Engineer: A helical protein surface mixes greasy side chains with polar and charged ones, and a binder has to bury the first kind without stranding the rest. Here the target is a WXG100 family type VII secretion target from Campylobacterales, and the binder is a nanobody, numbered sequentially along its chain.

Target: MAMVHNNPDSMERFANDLRRFIDEIQNALNSLNGAYVALGEDWQDNKRVEFDENMIGISHSISRFSNYADESIHYILRKATELRQYQGS

Starting nanobody: EVQLVESGGGLVQPGGSLTLSCAASGSTSSIYAMAWYRQAPGKKRELVAEITSGGSTEYMDSVKGRFTISRDNAKNSVYLQMNSLRAEDTAVYYCAAFVPINVLQHTEHWGQGTLVTVSS

Predicted complex (target, then binder):
């Protein structure tokens, strides 16, 4: 059944935007991690320990979001393909 | 390398209970979180419950109040107590471990899965 208000082109654009966003987050995380590793021994106090714990927690949360986003991207793209097939060859 | 071994799956009637167990071995000192996922036939794998090494828990909405996740950090094991089971809980249940490589990078490790069937 074709949904009158669904637009496969707009859905695909959003899925691509979401994919790019996730890629940018991963790149930013990798860069920050590199800078943090380079900081090394130059910062060693109770705030450094607290920072580590919070950063591991943030990384974990981003991982859960990335998994959800990846599943959503696949769903949106599959749905867009199905809608194009219903609307024509 | 982290290895995960699940156990405790089986056939149970609606309203019944099961306890799933997942034992981690290998390089287990760095595990940040352990979780249970499930995948029913034709469905996407979904997060059921998760517990961090600090004890924080998260549950999917449909299992809140029925399932309880717990962790024994000394044994690097996680348990899922499943009560008031329903037919829709039928799935292969997977144990997973979130392992930071460093502060902002990680790996995830997965078990082979254990089947839970809820049927009269």
């Amino acid at each position: 059944m074709a949904m009158v208000h669904n637009n496969p082109d707009s859905m695909e654009r959003f899925a691509n935007d979401l994919r790019r966003f996730i890629d940018e987050i991963q790149n930013a995380l990798n860069s920050l991690n590199g800078a943090y590793v380079a900081l090394g021994e130059d910062w060693q106090d109770n705030k450094r320990v607290e920072f580590d714990e919070n950063m591991i927690g943030i990384s974990h949360s981003i991982s859960r979001f990335s998994n959800y986003a990846d599943e959503s991207i696949h769903y949106i793209l599959r749905k867009a393909t199905e809608l194009r097939q219903y609307q024509g060859s | 390398e982290v290895q995960l071994v699940e156990s405790g799956g089986g056939l149970v009637q609606p309203g019944g209970s099961l306890t799933l167990s997942c034992a981690a071995s290998g390089s287990t000192s760095s595990i940040y979180a352990m979780a249970w996922y499930r995948q029913a036939p034709g469905k996407k794998r979904e997060l059921v419950a998760e517990i961090t090494s600090g004890g924080s828990t998260e549950y999917m909405d449909s299992v809140k109040g029925r399932f309880t996740i717990s962790r024994d950090n000394a044994k690097n094991s996680v348990y899922l107590q499943m009560n008031s089971l329903r037919a829709e809980d039928t799935a292969v249940y997977y144990c997973a471990a979130f392992v930071p490589i460093n502060v902002l990078q990680h790996t995830e490790h997965w078990g082979q899965g254990t089947l839970v069937t809820v049927s009269s």

Analyst: Every structure and outcome here is predicted, not measured. At the start, the binder's CDR3 loop lays V103 and L104 against a largely hydrophobic patch that includes target L32, Y36 and M55. Binder Y32, E50 and F98 gather around target H60, while binder E50 and E108 form salt bridges with target R64.

Engineer: The first round is V103→H, in CDR3. How does it fare?

Analyst: It comes out behind the start in the prediction. Valine rests against target Y36, D52 and M55, whereas the histidine variant cannot be placed reliably. A larger, more polar ring may fit that spot poorly.

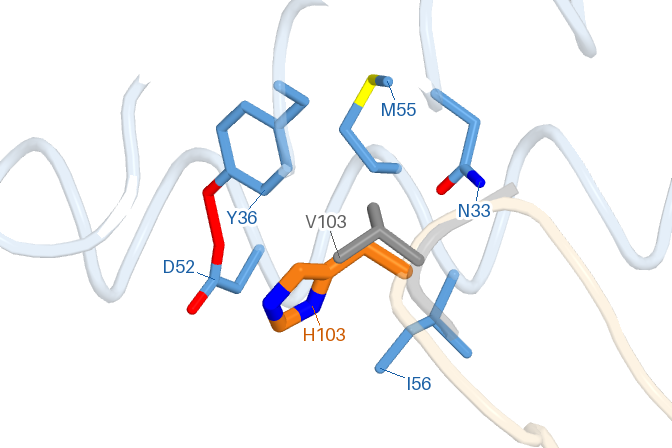
V103→H, with the old side chain gray, the new one orange, and target N33, Y36, D52, M55 and I56 blue. In every panel, a dashed line is a polar contact in that particular model; the description keeps to bonds found in a majority of the models.

Engineer: What about E50→Y, in CDR2?

Analyst: Predicted binding is much weaker. Glutamate hydrogen-bonds to target H60 and pairs with R64, and with tyrosine no dependable complex emerges. Losing the negative charge and adding bulk could both contribute.

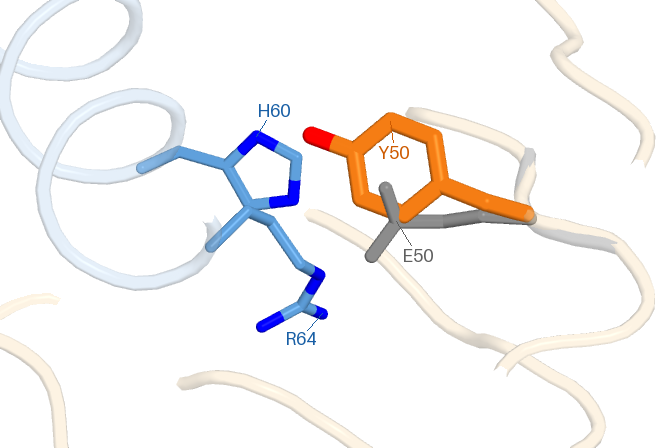
E50→Y laid onto the earlier design's pose, beside target H60 and R64.

Engineer: And L104→F together with Q105→S, in CDR3?

Analyst: Predicted binding is improved, and this becomes the current lead. Phenylalanine keeps leucine's contacts with target L29, L32, N33 and M55 and adds Y36 and F51, though a backbone hydrogen bond to N33 goes. Serine gives up glutamine's hydrogen bond to target N30 and only grazes S59. Elsewhere, binder E58 pairs with target R64, the V103 backbone bonds to target S59, and F98 leaves target S63. The ring plausibly fills the patch better, but neither substitution is isolated here.

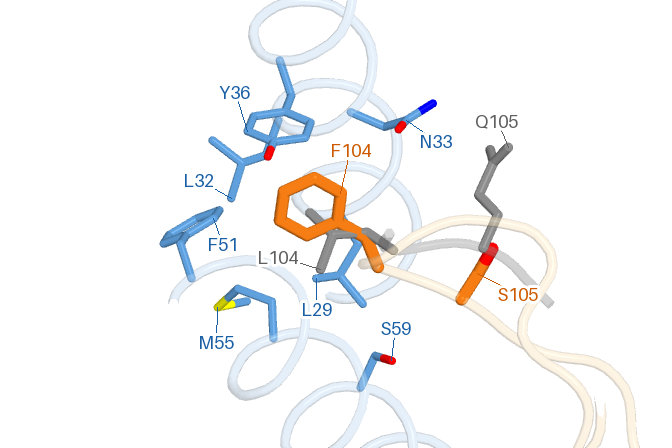
L104→F and Q105→S among target L32, N33, Y36, F51, M55 and S59.

Engineer: What does P100→A do, earlier in that loop?

Analyst: It reduces predicted binding relative to the current lead. Proline lies against target I56, and the alanine variant has no trustworthy placement. Proline restricts the backbone, so it may also help hold the loop's shape.

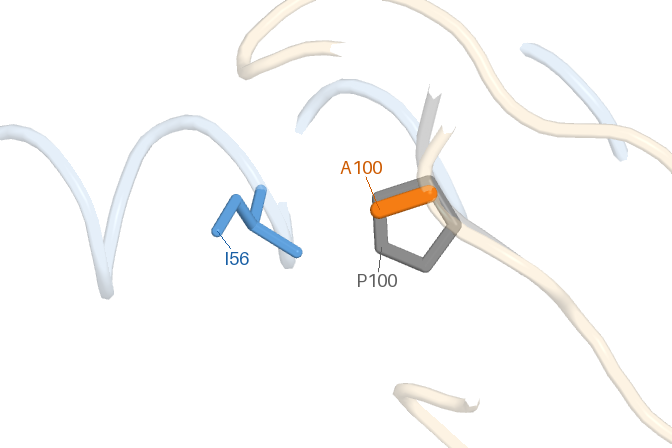
P100→A beside target I56.

Engineer: How about H106→Y, also in CDR3?

Analyst: That variant is less likely to bind, by the model. Histidine touches target H60 and S63 and hydrogen-bonds to S63. Tyrosine keeps only the packing against S63, perhaps because its hydroxyl sits too far out to replace the ring nitrogen.

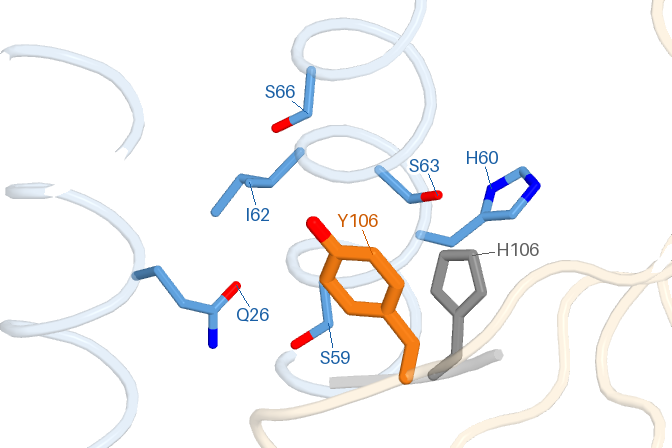
H106→Y near target S59, H60, I62 and S63.

Engineer: This round pairs Y32→V, in CDR1, with P100→F.

Analyst: The pair falls far behind in the prediction. Tyrosine covers target I56, G57 and H60, and proline also meets I56. With a small side chain replacing one and a bulky ring the other, the binder finds no convincing position. This round cannot divide the blame.

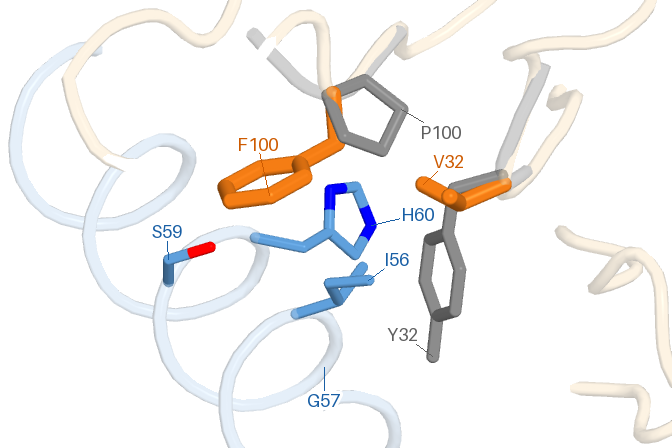
Y32→V and P100→F laid onto the earlier design's pose, with target I56, G57, S59 and H60.

Engineer: What happens with F104→S?

Analyst: Predicted binding is sharply reduced. Phenylalanine spans target L29, L32, N33, Y36, F51 and M55, while the serine variant's placement is uncertain. A small hydroxyl side chain presumably leaves that greasy surface uncovered.

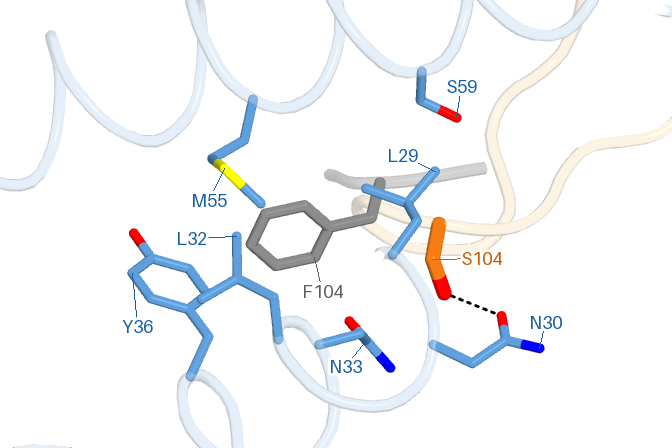
F104→S facing target L29, L32, N33, Y36 and M55.

Engineer: And V103→P?

Analyst: It comes out ahead in the prediction and joins F104 and S105 in the current lead. Proline retains valine's contacts with target Y36, D52 and M55 and the backbone hydrogen bond to S59, but loses those with I56. Binder E108 replaces E58 in pairing with target R64, and some packing by binder E50 and N102 goes. The contacts don't explain the gain, though a compact ring may steady the loop.

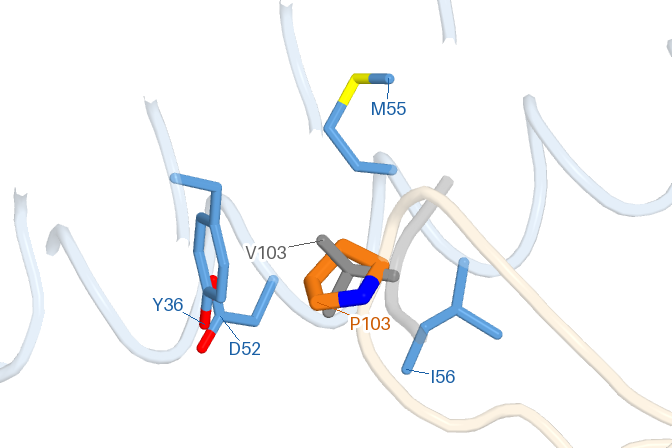
V103→P against target Y36, D52, M55 and I56.

Engineer: At the same position, what does P103→F give?

Analyst: Much weaker predicted binding. Proline's fit against target Y36, D52 and M55 gives way to a complex the model cannot settle. Phenylalanine is hydrophobic too, so excess bulk or a looser backbone is the likelier cause.

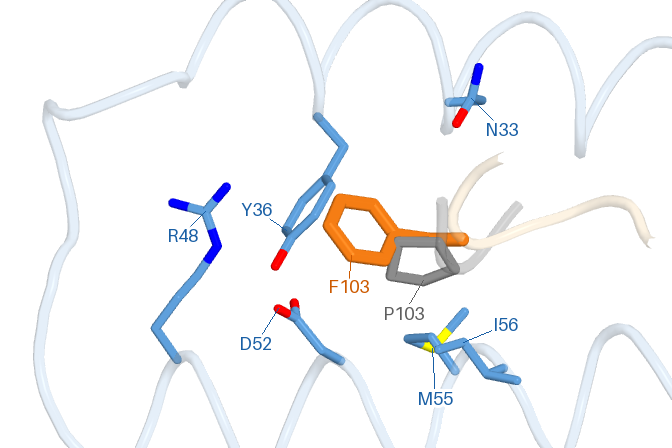
P103→F near target Y36, R48, D52, M55 and I56.

Engineer: Next is F98→L, near the start of CDR3.

Analyst: Predicted binding is reduced. Phenylalanine sits against target H60, which leucine hardly reaches. A flat aromatic face probably suits the histidine ring better than a branched chain does.

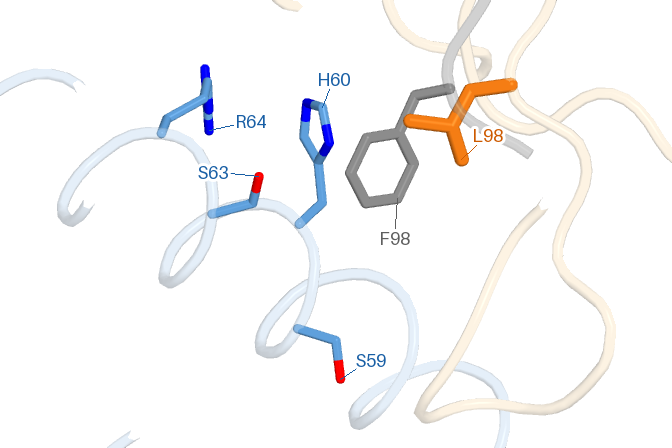
F98→L with target S59, H60, S63 and R64.

Engineer: How does S105→N compare?

Analyst: Predicted binding is essentially unchanged, so serine stays. Both side chains merely brush target N33, which suggests that either small polar residue is tolerated at this edge of the interface.

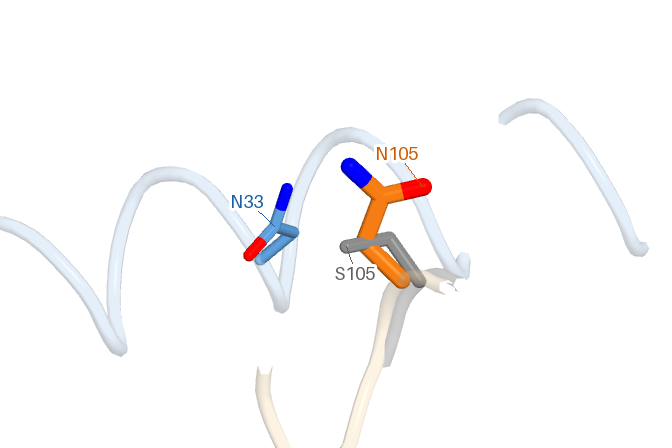
S105→N beside target N33.

Engineer: What about Y32→V alone?

Analyst: It is far less likely to bind, by the model. Valine keeps target I56 but loses tyrosine's reach to G57 and H60, and the salt bridge from binder E108 to target R64 disappears. This substitution is therefore costly even with P100 intact, probably because valine is too short to span that stretch of helix.

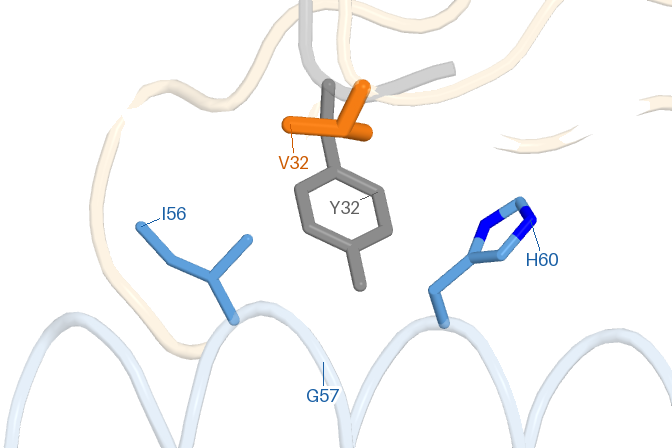
Y32→V against target I56, G57 and H60.

Engineer: Now N102→L with H106→Q, both in CDR3.

Analyst: Together they come out behind in the prediction. Asparagine hydrogen-bonds to target N33 and leans on Y36, while leucine only skims them. Glutamine bonds to target H60 and S63, where the current lead's histidine just grazes S63. The binder's P103 backbone also loses target S59, while F104 gains contact with L29 and a backbone bond to N33. Losing the polar group at 102 may outweigh the gains, but the effects are not separated.

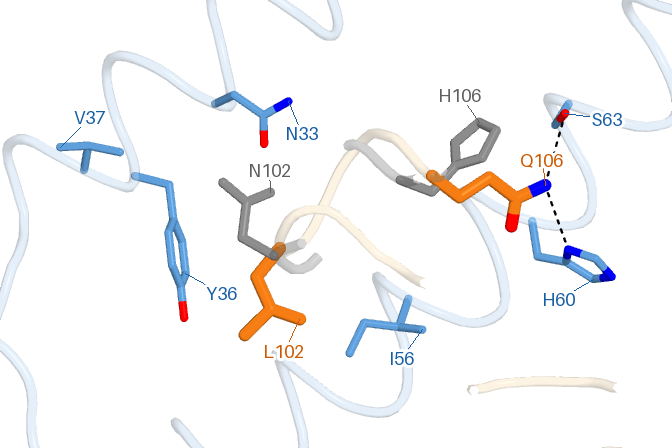
N102→L and H106→Q with target N33, Y36, H60 and S63.

Engineer: And F98→Y combined with F104→S?

Analyst: Predicted binding is weaker. Tyrosine stays against target H60 and adds a hydrogen bond to its backbone. Serine touches target L29 and bonds to N33 but abandons L32, Y36, F51 and M55, and binder P103 loses target D52. The earlier serine result points to position 104 as the likely cost, leaving tyrosine's own effect unknown.

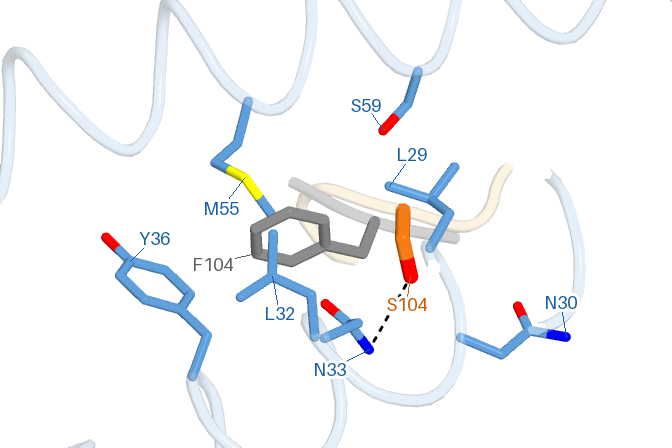
F104→S among target L29, L32, N33, Y36 and M55.

Engineer: What comes of P103→L?

Analyst: It trails the current lead in the prediction. Leucine keeps proline's contacts and adds target F51 and I56, while binder E58 replaces E108 at target R64. Contacts alone don't account for the loss. Compactness or backbone restraint may matter more here than extra reach.

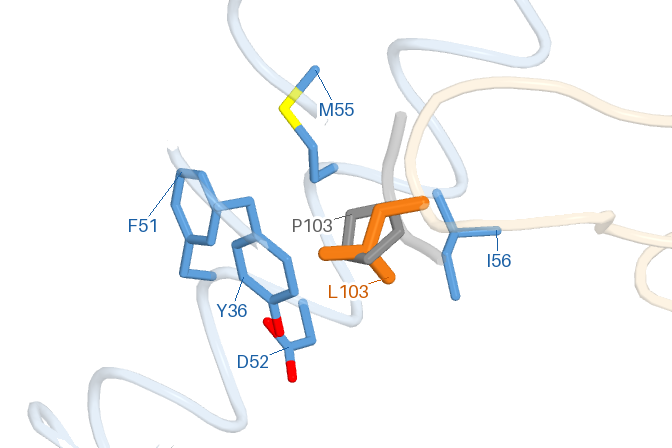
P103→L against target Y36, F51, D52, M55 and I56.

Engineer: How do F104→A and S105→A do together?

Analyst: Predicted binding is reduced. Alanine at 104 retains target N33 but loses L32, Y36, F51 and M55. Alanine at 105 remains peripheral, lightly touching target N33 and S59. The missing ring is the likelier cause, although both positions change.

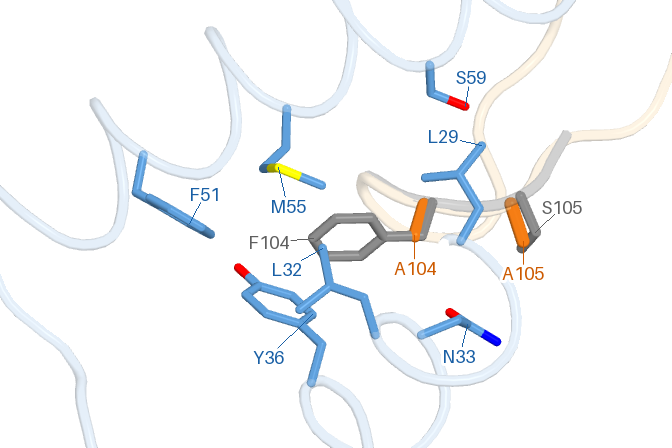
F104→A and S105→A with target L32, N33, Y36, F51, M55 and S59.

Engineer: What about P103→N with F104→I?

Analyst: The model makes this variant much less likely to bind. Proline and phenylalanine jointly cover the patch around target Y36 and M55, and their replacements yield no reliable arrangement. Added polarity at 103 and a smaller, branched side chain at 104 could each be responsible.

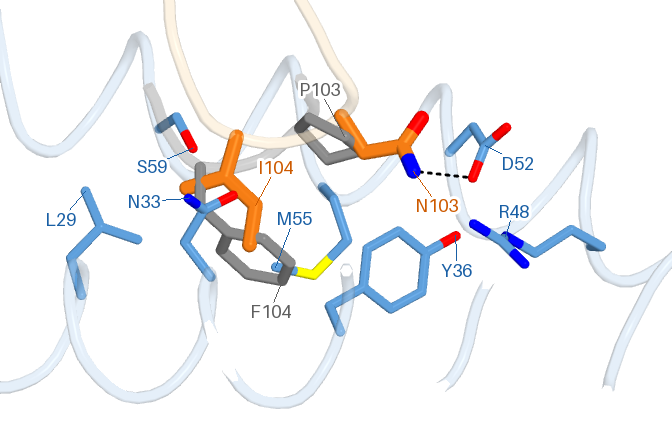
P103→N and F104→I near target L29, N33, Y36, D52 and M55.

Engineer: And N102→T?

Analyst: Predicted binding is stronger, and threonine enters the current lead. Like asparagine, it hydrogen-bonds to target N33 and rests on Y36, so the contacts leave the gain unexplained. Its branching near the backbone might restrain the loop while preserving a polar group.

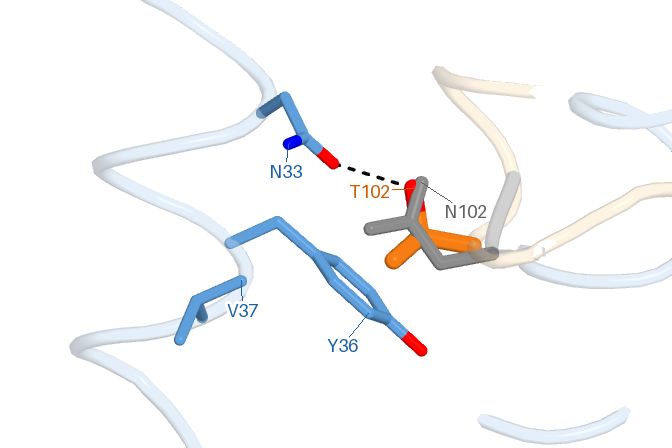
N102→T beside target N33, Y36 and V37.

Engineer: How does P103→H fare?

Analyst: It comes out far behind in the prediction. Where proline nestles against target Y36, D52 and M55, histidine leaves the binder without a credible placement. As with the earlier histidine and phenylalanine, an aromatic ring seems too large here.

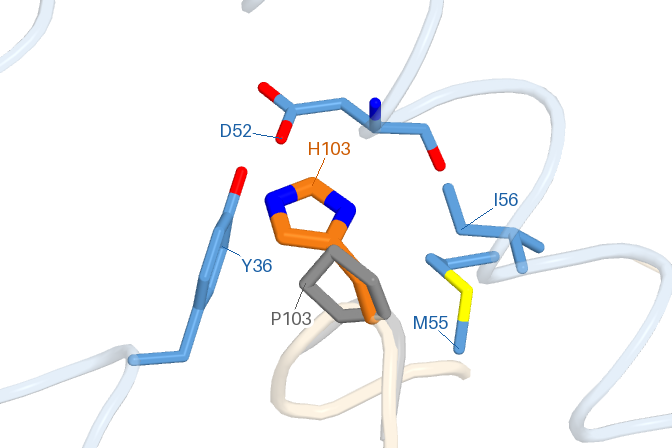
P103→H with target Y36, D52, M55 and I56.

Engineer: Which design is best overall?

Analyst: The one carrying N102→T, V103→P, L104→F and Q105→S. Its predicted binding is much stronger than the start's, and confidence in its modelled interface is moderate.

Final nanobody: EVQLVESGGGLVQPGGSLTLSCAASGSTSSIYAMAWYRQAPGKKRELVAEITSGGSTEYMDSVKGRFTISRDNAKNSVYLQMNSLRAEDTAVYYCAAFVPITPFSHTEHWGQGTLVTVSS

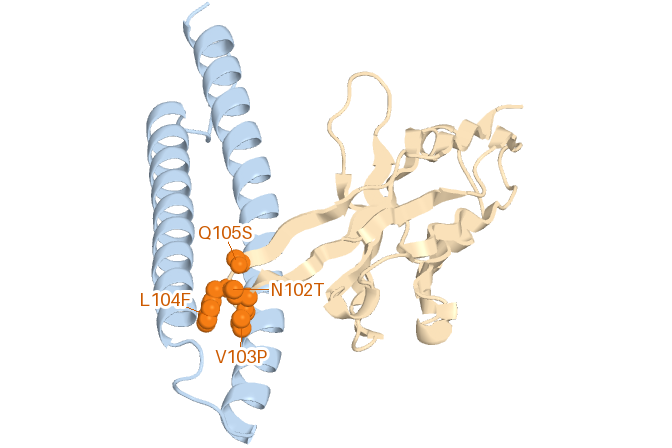
The whole final complex, with the target pale blue, the binder pale orange, and side chains that differ from the start as orange spheres.

Engineer: So what does this target want from a binder?

Analyst: The predictions favor a CDR3 tip shaped to the patch around target Y36 and M55. That means a broad aromatic side chain, phenylalanine, at binder position 104 and a compact nonpolar one, preferably proline, at 103. At 102 they favor a small polar residue, best threonine, that can hydrogen-bond to target N33.

Along the helix carrying target I56, H60 and R64, they favor aromatic binder residues at 32 and 98 against H60, proline at 100 against I56, and glutamate at 50 to engage H60 and R64. Binder E108 and framework K44 add salt bridges to target R64 and E71 respectively, though neither is varied. Histidine is preferred to tyrosine at 106, and 105 accepts serine or asparagine.

The predictions argue against bulky side chains at 103, against shrinking the rings at 32, 98 or 104, and against trading the charge at 50 for tyrosine. Extra contacts alone are a poor guide, because each side chain has to suit the space and chemistry it faces.